Mutating a nanobody against a Campylobacter NlpC/P60 protein

Our target is an NlpC/P60 family protein from Campylobacter, or possibly one domain of it, with this sequence: MRVADLIGTPFSELDCFALVRKCYEIERGIVIPPARSPHDRAKMVFSEFLAEISSNWHRVNRQKGVCVALRYDMAHPKIVTHFGYMIDENHLIHTTSQTGAIMENIKIYEKLVEGYYDYK

Our binder is a nanobody of 120 residues, which starts out as: QLQLVESGGGLVQPGGSLRLSCEASGFTFSNYQAGWYRQAPGKQRELVAYIPYDGITFYADSVKGRFTISRDNAKNTVYLQMNSLRPEDTAIYYCAKYVRRRITTYSSYWGKGTPVTVSS

Predicted starting complex, target first:
Amino acid sequence: MRVADLIGTPFSELDCFALVRKCYEIERGIVIPPARSPHDRAKMVFSEFLAEISSNWHRVNRQKGVCVALRYDMAHPKIVTHFGYMIDENHLIHTTSQTGAIMENIKIYEKLVEGYYDYK
Amino acid sequence: QLQLVESGGGLVQPGGSLRLSCEASGFTFSNYQAGWYRQAPGKQRELVAYIPYDGITFYADSVKGRFTISRDNAKNTVYLQMNSLRPEDTAIYYCAKYVRRRITTYSSYWGKGTPVTVSS
Repeated sequence: MRVADLIGTPFSELDCFALVRKCYEIERGIVIPPARSPHDRAKMVFSEFLAEISSNWHRVNRQKGVCVALRYDMAHPKIVTHFGYMIDENHLIHTTSQTGAIMENIKIYEKLVEGYYDYK
Repeated sequence: QLQLVESGGGLVQPGGSLRLSCEASGFTFSNYQAGWYRQAPGKQRELVAYIPYDGITFYADSVKGRFTISRDNAKNTVYLQMNSLRPEDTAIYYCAKYVRRRITTYSSYWGKGTPVTVSS
């Protein structure tokens, strides 16, 4: 199974962070535990989400095989609300409620990127 | 109501070729990503080929080297050229298009499917 095989998976089956976790498992063999309360995570403020994951995630440069954090909610443009997985230096896979999982050039989101993070 | 229409399916002998087309009835899209999916009886729908707006095309391993996804920008039509067809390629083939509305919003469209049968 390859990361690109996830294209088209409905958002209701894999939300944005669940998709990132699945990509780590498929491509890198790393099993990332789900957030303590996945349903409550959608209601968490950015600082709480970072505190929950910060002990196991560290900031890295843009590269293949890592998580990208996006300020994706136009109603709250300073808050990270979305995550994707870098399938190579220039492309991410991510999921939206409108499309399910899709693959795109990260250049589209250049001004929305908060940073890149790797697990461990 | 906008709907994608697939055409070009049918019955073909093993080793034969078909060309599927995917177009929107009465509308054109200028900025979209597209995919071809298939579903055989009793199986889950699977991605066959994917063409991003900007980036690298993707093919399922089972069709790589035999199938080619392409698009005609002037006609706003997506094609799937299927060569060296095998009985295991028998399925209903679906087209999907993901049209960007804004930087972080999309509309997705699906066709009703076109059956392909590979049989002597």

The site includes target strand residues His91, Thr99 and Ile102 through Asn105, with the loop residue Gln98. It also takes in helical Ile108, Tyr109 and Leu112, loop residues Tyr72 and Met74, and the amino-terminal stretch from Arg2 to Gly8. Numbering runs sequentially along each chain, without an antibody scheme. All structures and binding effects here are computed, not measured. We compare each mutant with the best design so far, the incumbent, from which it is made.

We begin with Q33N+F58Y. The binder's Gln33, in CDR1, hydrogen bonds to target Glu104, and its Phe58, in CDR2, rests on target Arg2 and Ala4. The predicted effect on binding is favorable, and this mutant becomes the incumbent. Asn33 only grazes the target, Tyr58 lies against target Ala4 and Ile7, and binder Tyr50 picks up target Ile102, while binder Tyr106 stops packing against Glu104. CDR2 may sit better, but we can't credit either mutation alone.

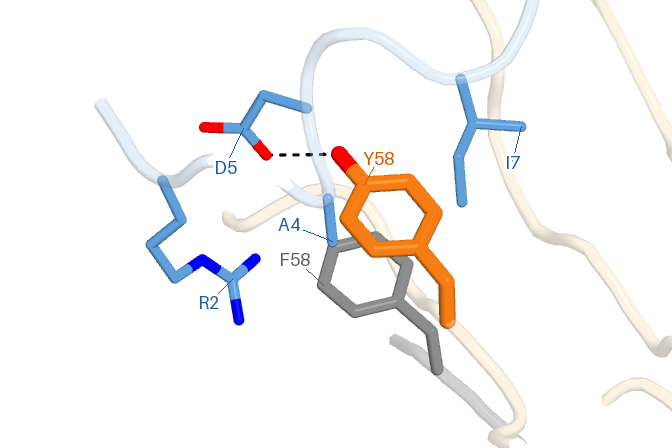
F58Y near target Arg2, Ala4, Asp5 and Ile7, with the old side chain gray, the new one orange and target residues blue. Dashes in these pictures mark polar contacts in a single prediction; only those that persist from model to model count as bonds in the text.

Next is R100H, in CDR3. The arginine forms a salt bridge with target Glu104, leans on Ile108 and hydrogen bonds to Tyr109. Adding R100H should make binding about the same, so we keep arginine. Histidine retains only a hydrogen bond to Glu104, and binder Tyr106 regains its packing there. Together these may offset the lost contacts.

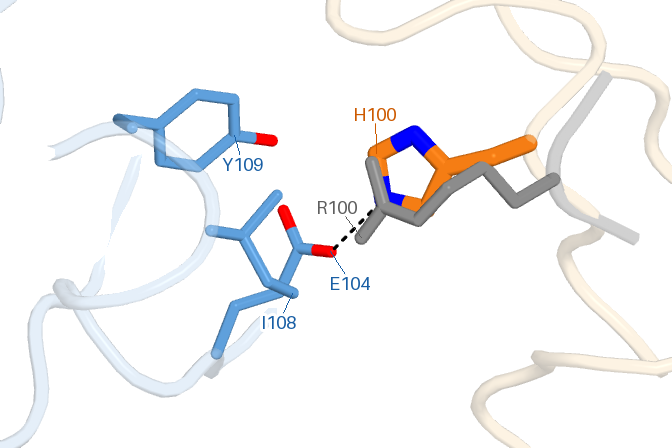
R100H with target Glu104, Ile108 and Tyr109.

Y53S changes a CDR2 tyrosine that has no consistent contact with the target. The modelled affinity, set against the incumbent, comes out far ahead, and we carry Ser53 forward. The serine merely brushes target Ile108, but its neighbor Asp54 gains a hydrogen bond to target His91, and binder Tyr106 packs against target Glu104 again. Perhaps the bulky ring was keeping the loop from settling.

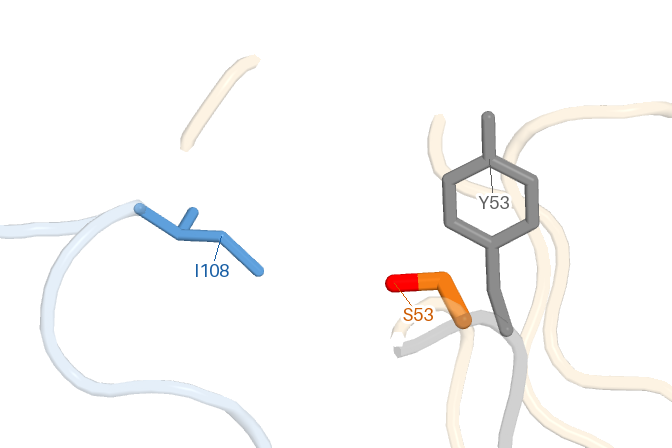
Y53S with target Ile108.

R100F+T105L replaces the CDR3 arginine that pairs with target Glu104, along with a threonine that skims target Gln98. Predicted affinity goes down sharply, and the incumbent stays. Phe100 keeps the contact with target Ile108 but none of the polar bonds, and Leu105 still only skims Gln98. Binder Asn33 loses a hydrogen bond to Glu104, and binder Tyr106 its backbone bond to Gln98. Depriving the glutamate of partners is a likely cause, though the mutations aren't separated.

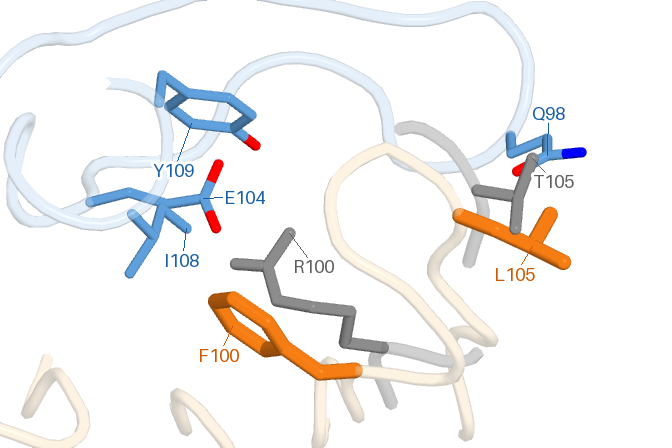
R100F+T105L with target Gln98, Glu104, Ile108 and Tyr109.

T105R puts a charge in place of that same threonine beside target Gln98. Now, when it comes to this mutant, predicted binding stays about where it was, and we keep threonine. The arginine makes equally faint contact, which suggests that this position contributes little.

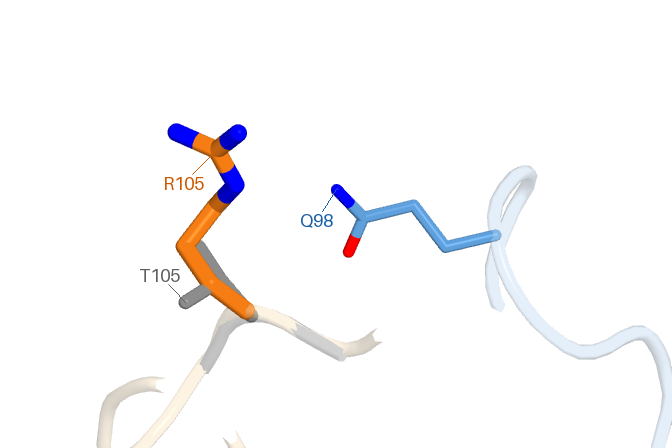
T105R with target Gln98.

One step back along CDR3 is T104I. The binder's Thr104 rests on target Tyr72 and hydrogen bonds to its backbone. The computed effect on binding is neutral, so the incumbent stands. Isoleucine gives up the bond but touches target Met74 as well as Tyr72, apparently an even trade of polar contact for hydrophobic contact.

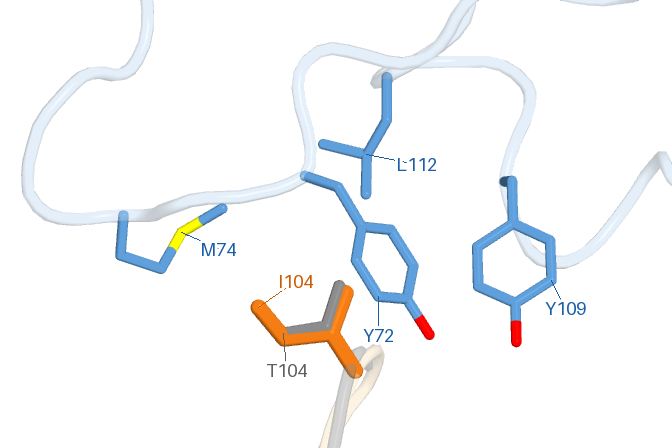
T104I with target Tyr72, Met74, Tyr109 and Leu112.

Y58L+Y106L swaps two tyrosines for leucines. Binder Tyr58 currently sits on target Ala4. Binder Tyr106, in CDR3, lies across target Thr99, Ile102 and Glu104, hydrogen bonds to Glu104 and Tyr109, and bonds to Gln98 through its own backbone. Adding this pair is expected to make binding little different, and we don't keep it. Leu58 moves onto target Met103, and binder Asp61 gains packing against target Arg2. Leu106 makes only glancing contacts, while binder Asn33 loses its bond to Glu104 and binder Ile103 its contact with Tyr109. The contacts don't explain why so much loss is tolerated.

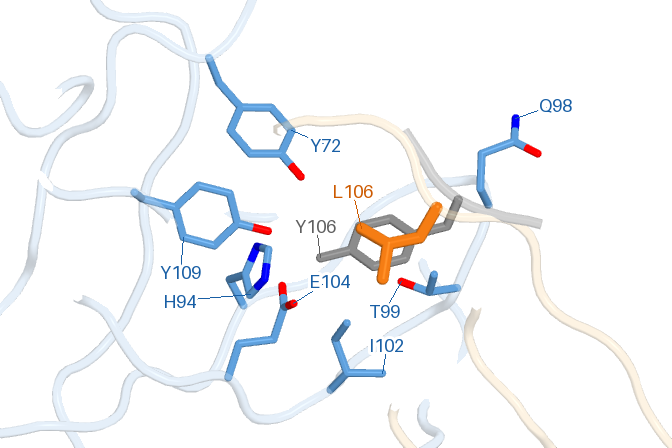
Y106L with target Tyr72, His94, Gln98, Thr99, Ile102, Glu104 and Tyr109.

Y98D changes a CDR3 tyrosine that covers target Thr99 and Ile102. Its predicted affinity, set against the incumbent, comes out far behind, so tyrosine stays. The mutant can't be placed reliably on the target, leaving us no new contacts to read. Presumably a short, charged side chain is a poor substitute for a ring over this largely nonpolar patch.

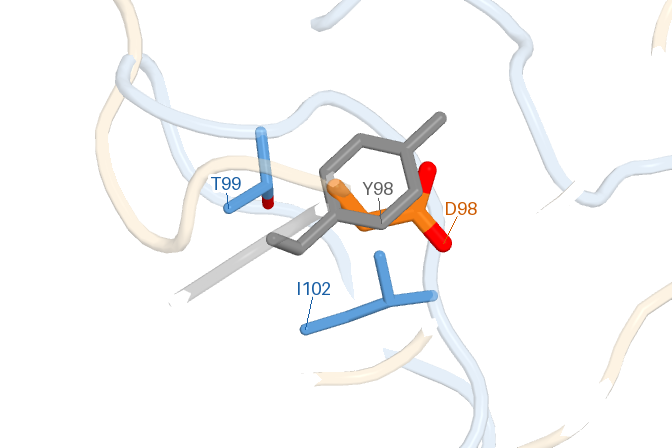
Y98D laid onto the incumbent's pose, with target Thr99 and Ile102.

Here is Y58L by itself, replacing the ring on target Ala4. Predicted affinity stays about the same, and the incumbent holds. Again leucine finds target Met103 and binder Asp61 presses against target Arg2, so one patch seems to substitute for another. This also suggests that Y58L wasn't masking a large penalty from Y106L.

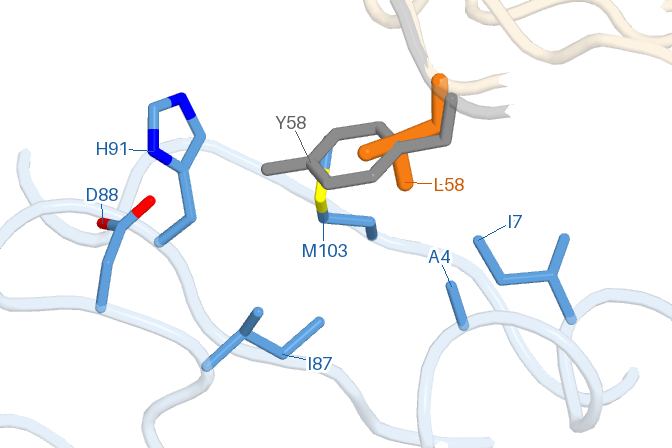
Y58L with target Ala4, Ile7, Ile87, Asp88, His91 and Met103.

D54T alters the CDR2 aspartate that hydrogen bonds to target His91 and Asn105. When it comes to this mutation, modelled binding gets much worse, and we keep aspartate. Threonine hardly reaches either partner. It has a hydroxyl, but the reach and charge of the carboxylate probably matter here, which fits our reading of Y53S.

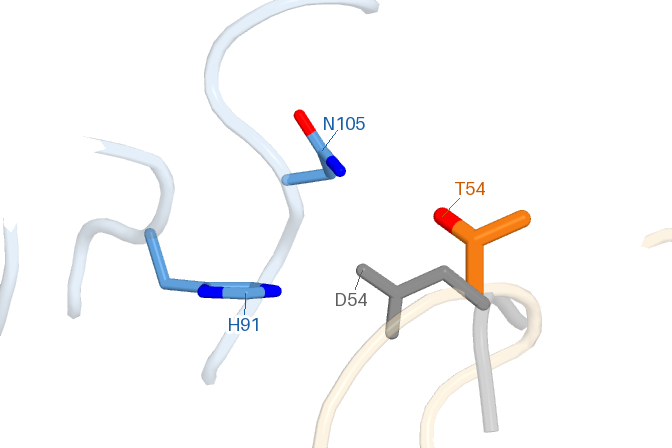
D54T with target His91 and Asn105.

R100I+I103F changes the arginine paired with target Glu104, and the CDR3 isoleucine that nestles against target Ile108, Tyr109 and Leu112. The predicted effect on binding is strongly detrimental, and neither mutation is kept. Ile100 only grazes Glu104 and Ile108, and Phe103 only grazes Tyr109. Losing the salt bridge, losing the fit against the helix, or both could be responsible.

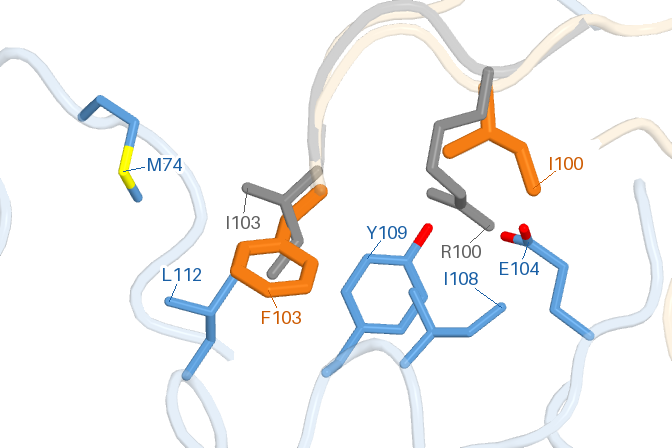
R100I+I103F with target Met74, Glu104, Ile108, Tyr109 and Leu112.

Back in CDR2, we have Y50F+P52T. Binder Tyr50 contacts target Ile7, Ile102 and Met103 and hydrogen bonds to the Met103 backbone, while binder Pro52 rests on that methionine. Adding these mutations should make predicted binding weaker, so we leave them behind. Phe50 and Thr52 preserve the packing, but the hydrogen bond goes with the hydroxyl. That is a plausible cause, although replacing proline could also alter the loop.

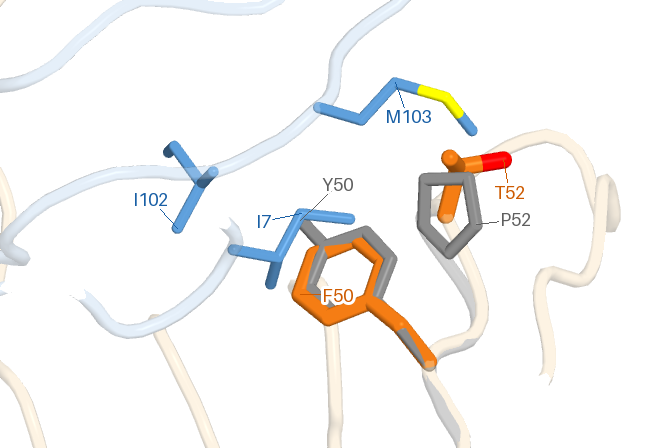
Y50F+P52T with target Ile7, Ile102 and Met103.

R100G removes the side chain that engages target Glu104, Ile108 and Tyr109. Set against the incumbent, its computed affinity comes out far behind, and arginine stays. No dependable bound arrangement emerges. Glycine may loosen the loop, but look across the substitutions: only histidine, which still bonds to Glu104, holds level. The simplest inference is that this position needs to give that glutamate a polar partner.

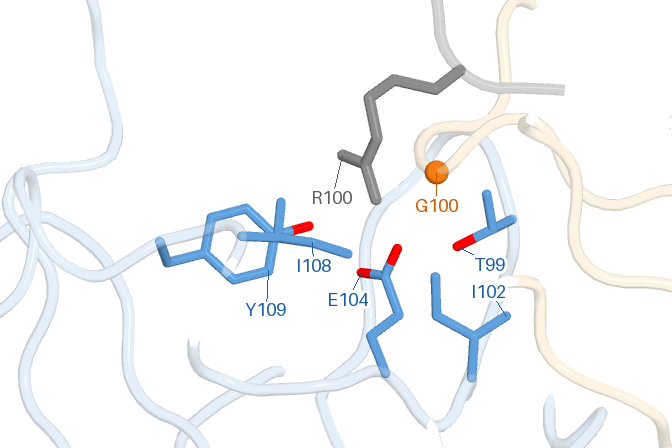
R100G laid onto the incumbent's pose, with target Thr99, Ile102, Glu104, Ile108 and Tyr109.

S108Y lies near the end of CDR3, where the serine hydrogen bonds to the backbone of target Gln98. Predicted affinity goes down steeply, and the incumbent remains. Tyrosine loses the bond and makes only light contact with target Gln98 and Thr99. Its hydroxyl probably sits too far out to do the serine's job.

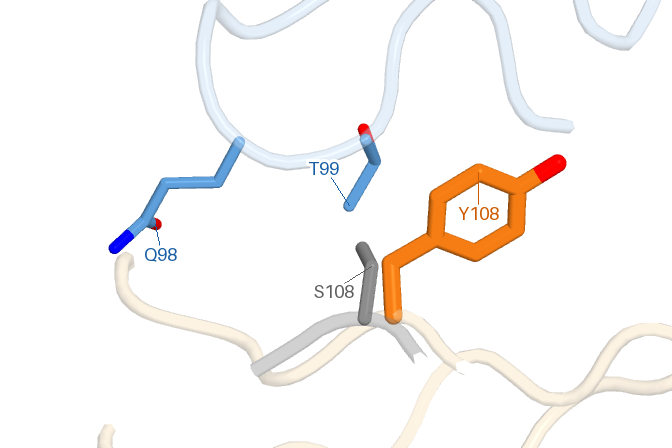
S108Y with target Gln98 and Thr99.

Now take P52A+I56V+T105R+S108T. In CDR2, Pro52 rests on target Met103 and Ile56 on target His91. In CDR3, Thr105 skims target Gln98 and Ser108 bonds to its backbone. With this combination, predicted binding gets better, and all four mutations enter the incumbent. Ala52 eases off Met103, Val56 stays on His91, Arg105 remains peripheral and Thr108 keeps the backbone bond. Elsewhere, binder Tyr58 gains contact with target Asp5. Smaller side chains may let CDR2 settle differently, but we can't assign the gain, and T105R alone was neutral.

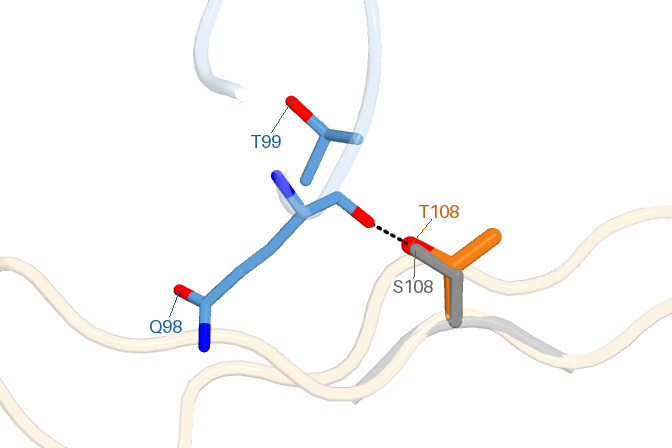
S108T with target Gln98 and Thr99.

Y58F+Y106F removes the hydroxyls from two binder rings. Tyr58 now hydrogen bonds to target Arg2 and Asp5, and Tyr106 to target Glu104 and Tyr109. The modelled effect on binding is neutral, so the tyrosines stay. Those bonds vanish, but the rings keep their packing, Phe106 keeps its backbone bond to target Gln98, and binder Thr104 gains a bond to the backbone of target Tyr72. These hydroxyls seem dispensable, perhaps because water can satisfy their partners about as well.

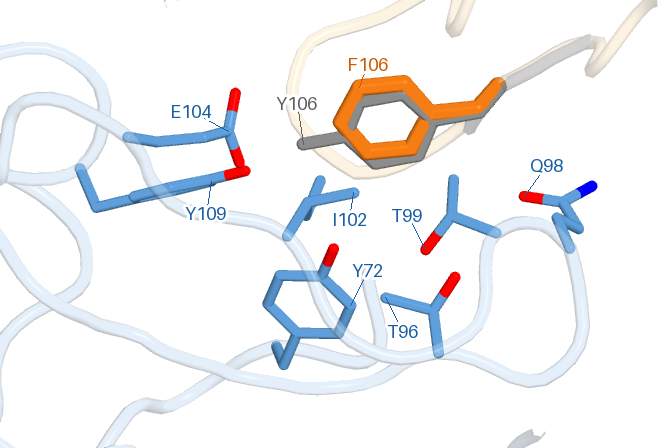
Y106F with target Tyr72, Thr96, Gln98, Thr99, Ile102, Glu104 and Tyr109.

The best design overall therefore carries Q33N+P52A+Y53S+I56V+F58Y+T105R+S108T. It is predicted to bind far better than the start, through a confidently modelled interface, and its sequence is: QLQLVESGGGLVQPGGSLRLSCEASGFTFSNYNAGWYRQAPGKQRELVAYIASDGVTYYADSVKGRFTISRDNAKNTVYLQMNSLRPEDTAIYYCAKYVRRRITRYSTYWGKGTPVTVSS

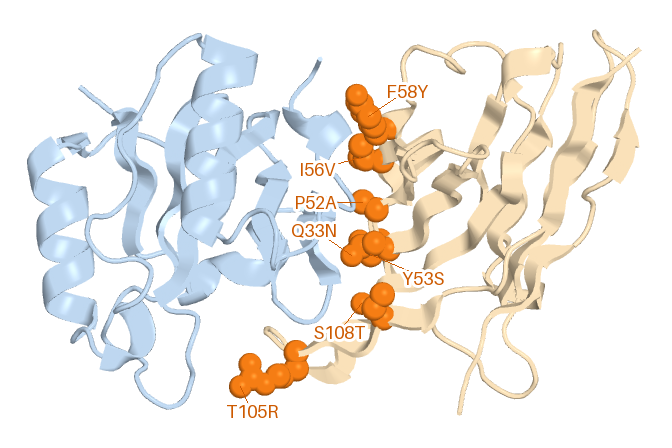
The whole final complex, with the target pale blue, the binder pale orange and side chains that differ from the start as orange spheres.

So what does this target want from a binder? In CDR3, the predictions favor a polar partner for target Glu104 at position 100, either arginine or histidine, and tyrosine at 98 over target Thr99 and Ile102. At 108, they favor a small hydroxyl side chain that reaches the backbone of target Gln98. In CDR2, they favor a small residue such as serine at 53, aspartate at 54 facing target His91 and Asn105, and probably tyrosine at 50 bonding to the backbone of target Met103. Binder Asn33 beside Glu104 and binder Ile103 against the target helix also belong to the favored interface, though neither was varied alone.

The predictions leave more freedom at binder positions 58, 104, 105 and 106. What they disfavor is a nonpolar residue or glycine at 100, aspartate at 98, threonine at 54, and a bulky tyrosine at 53 or 108.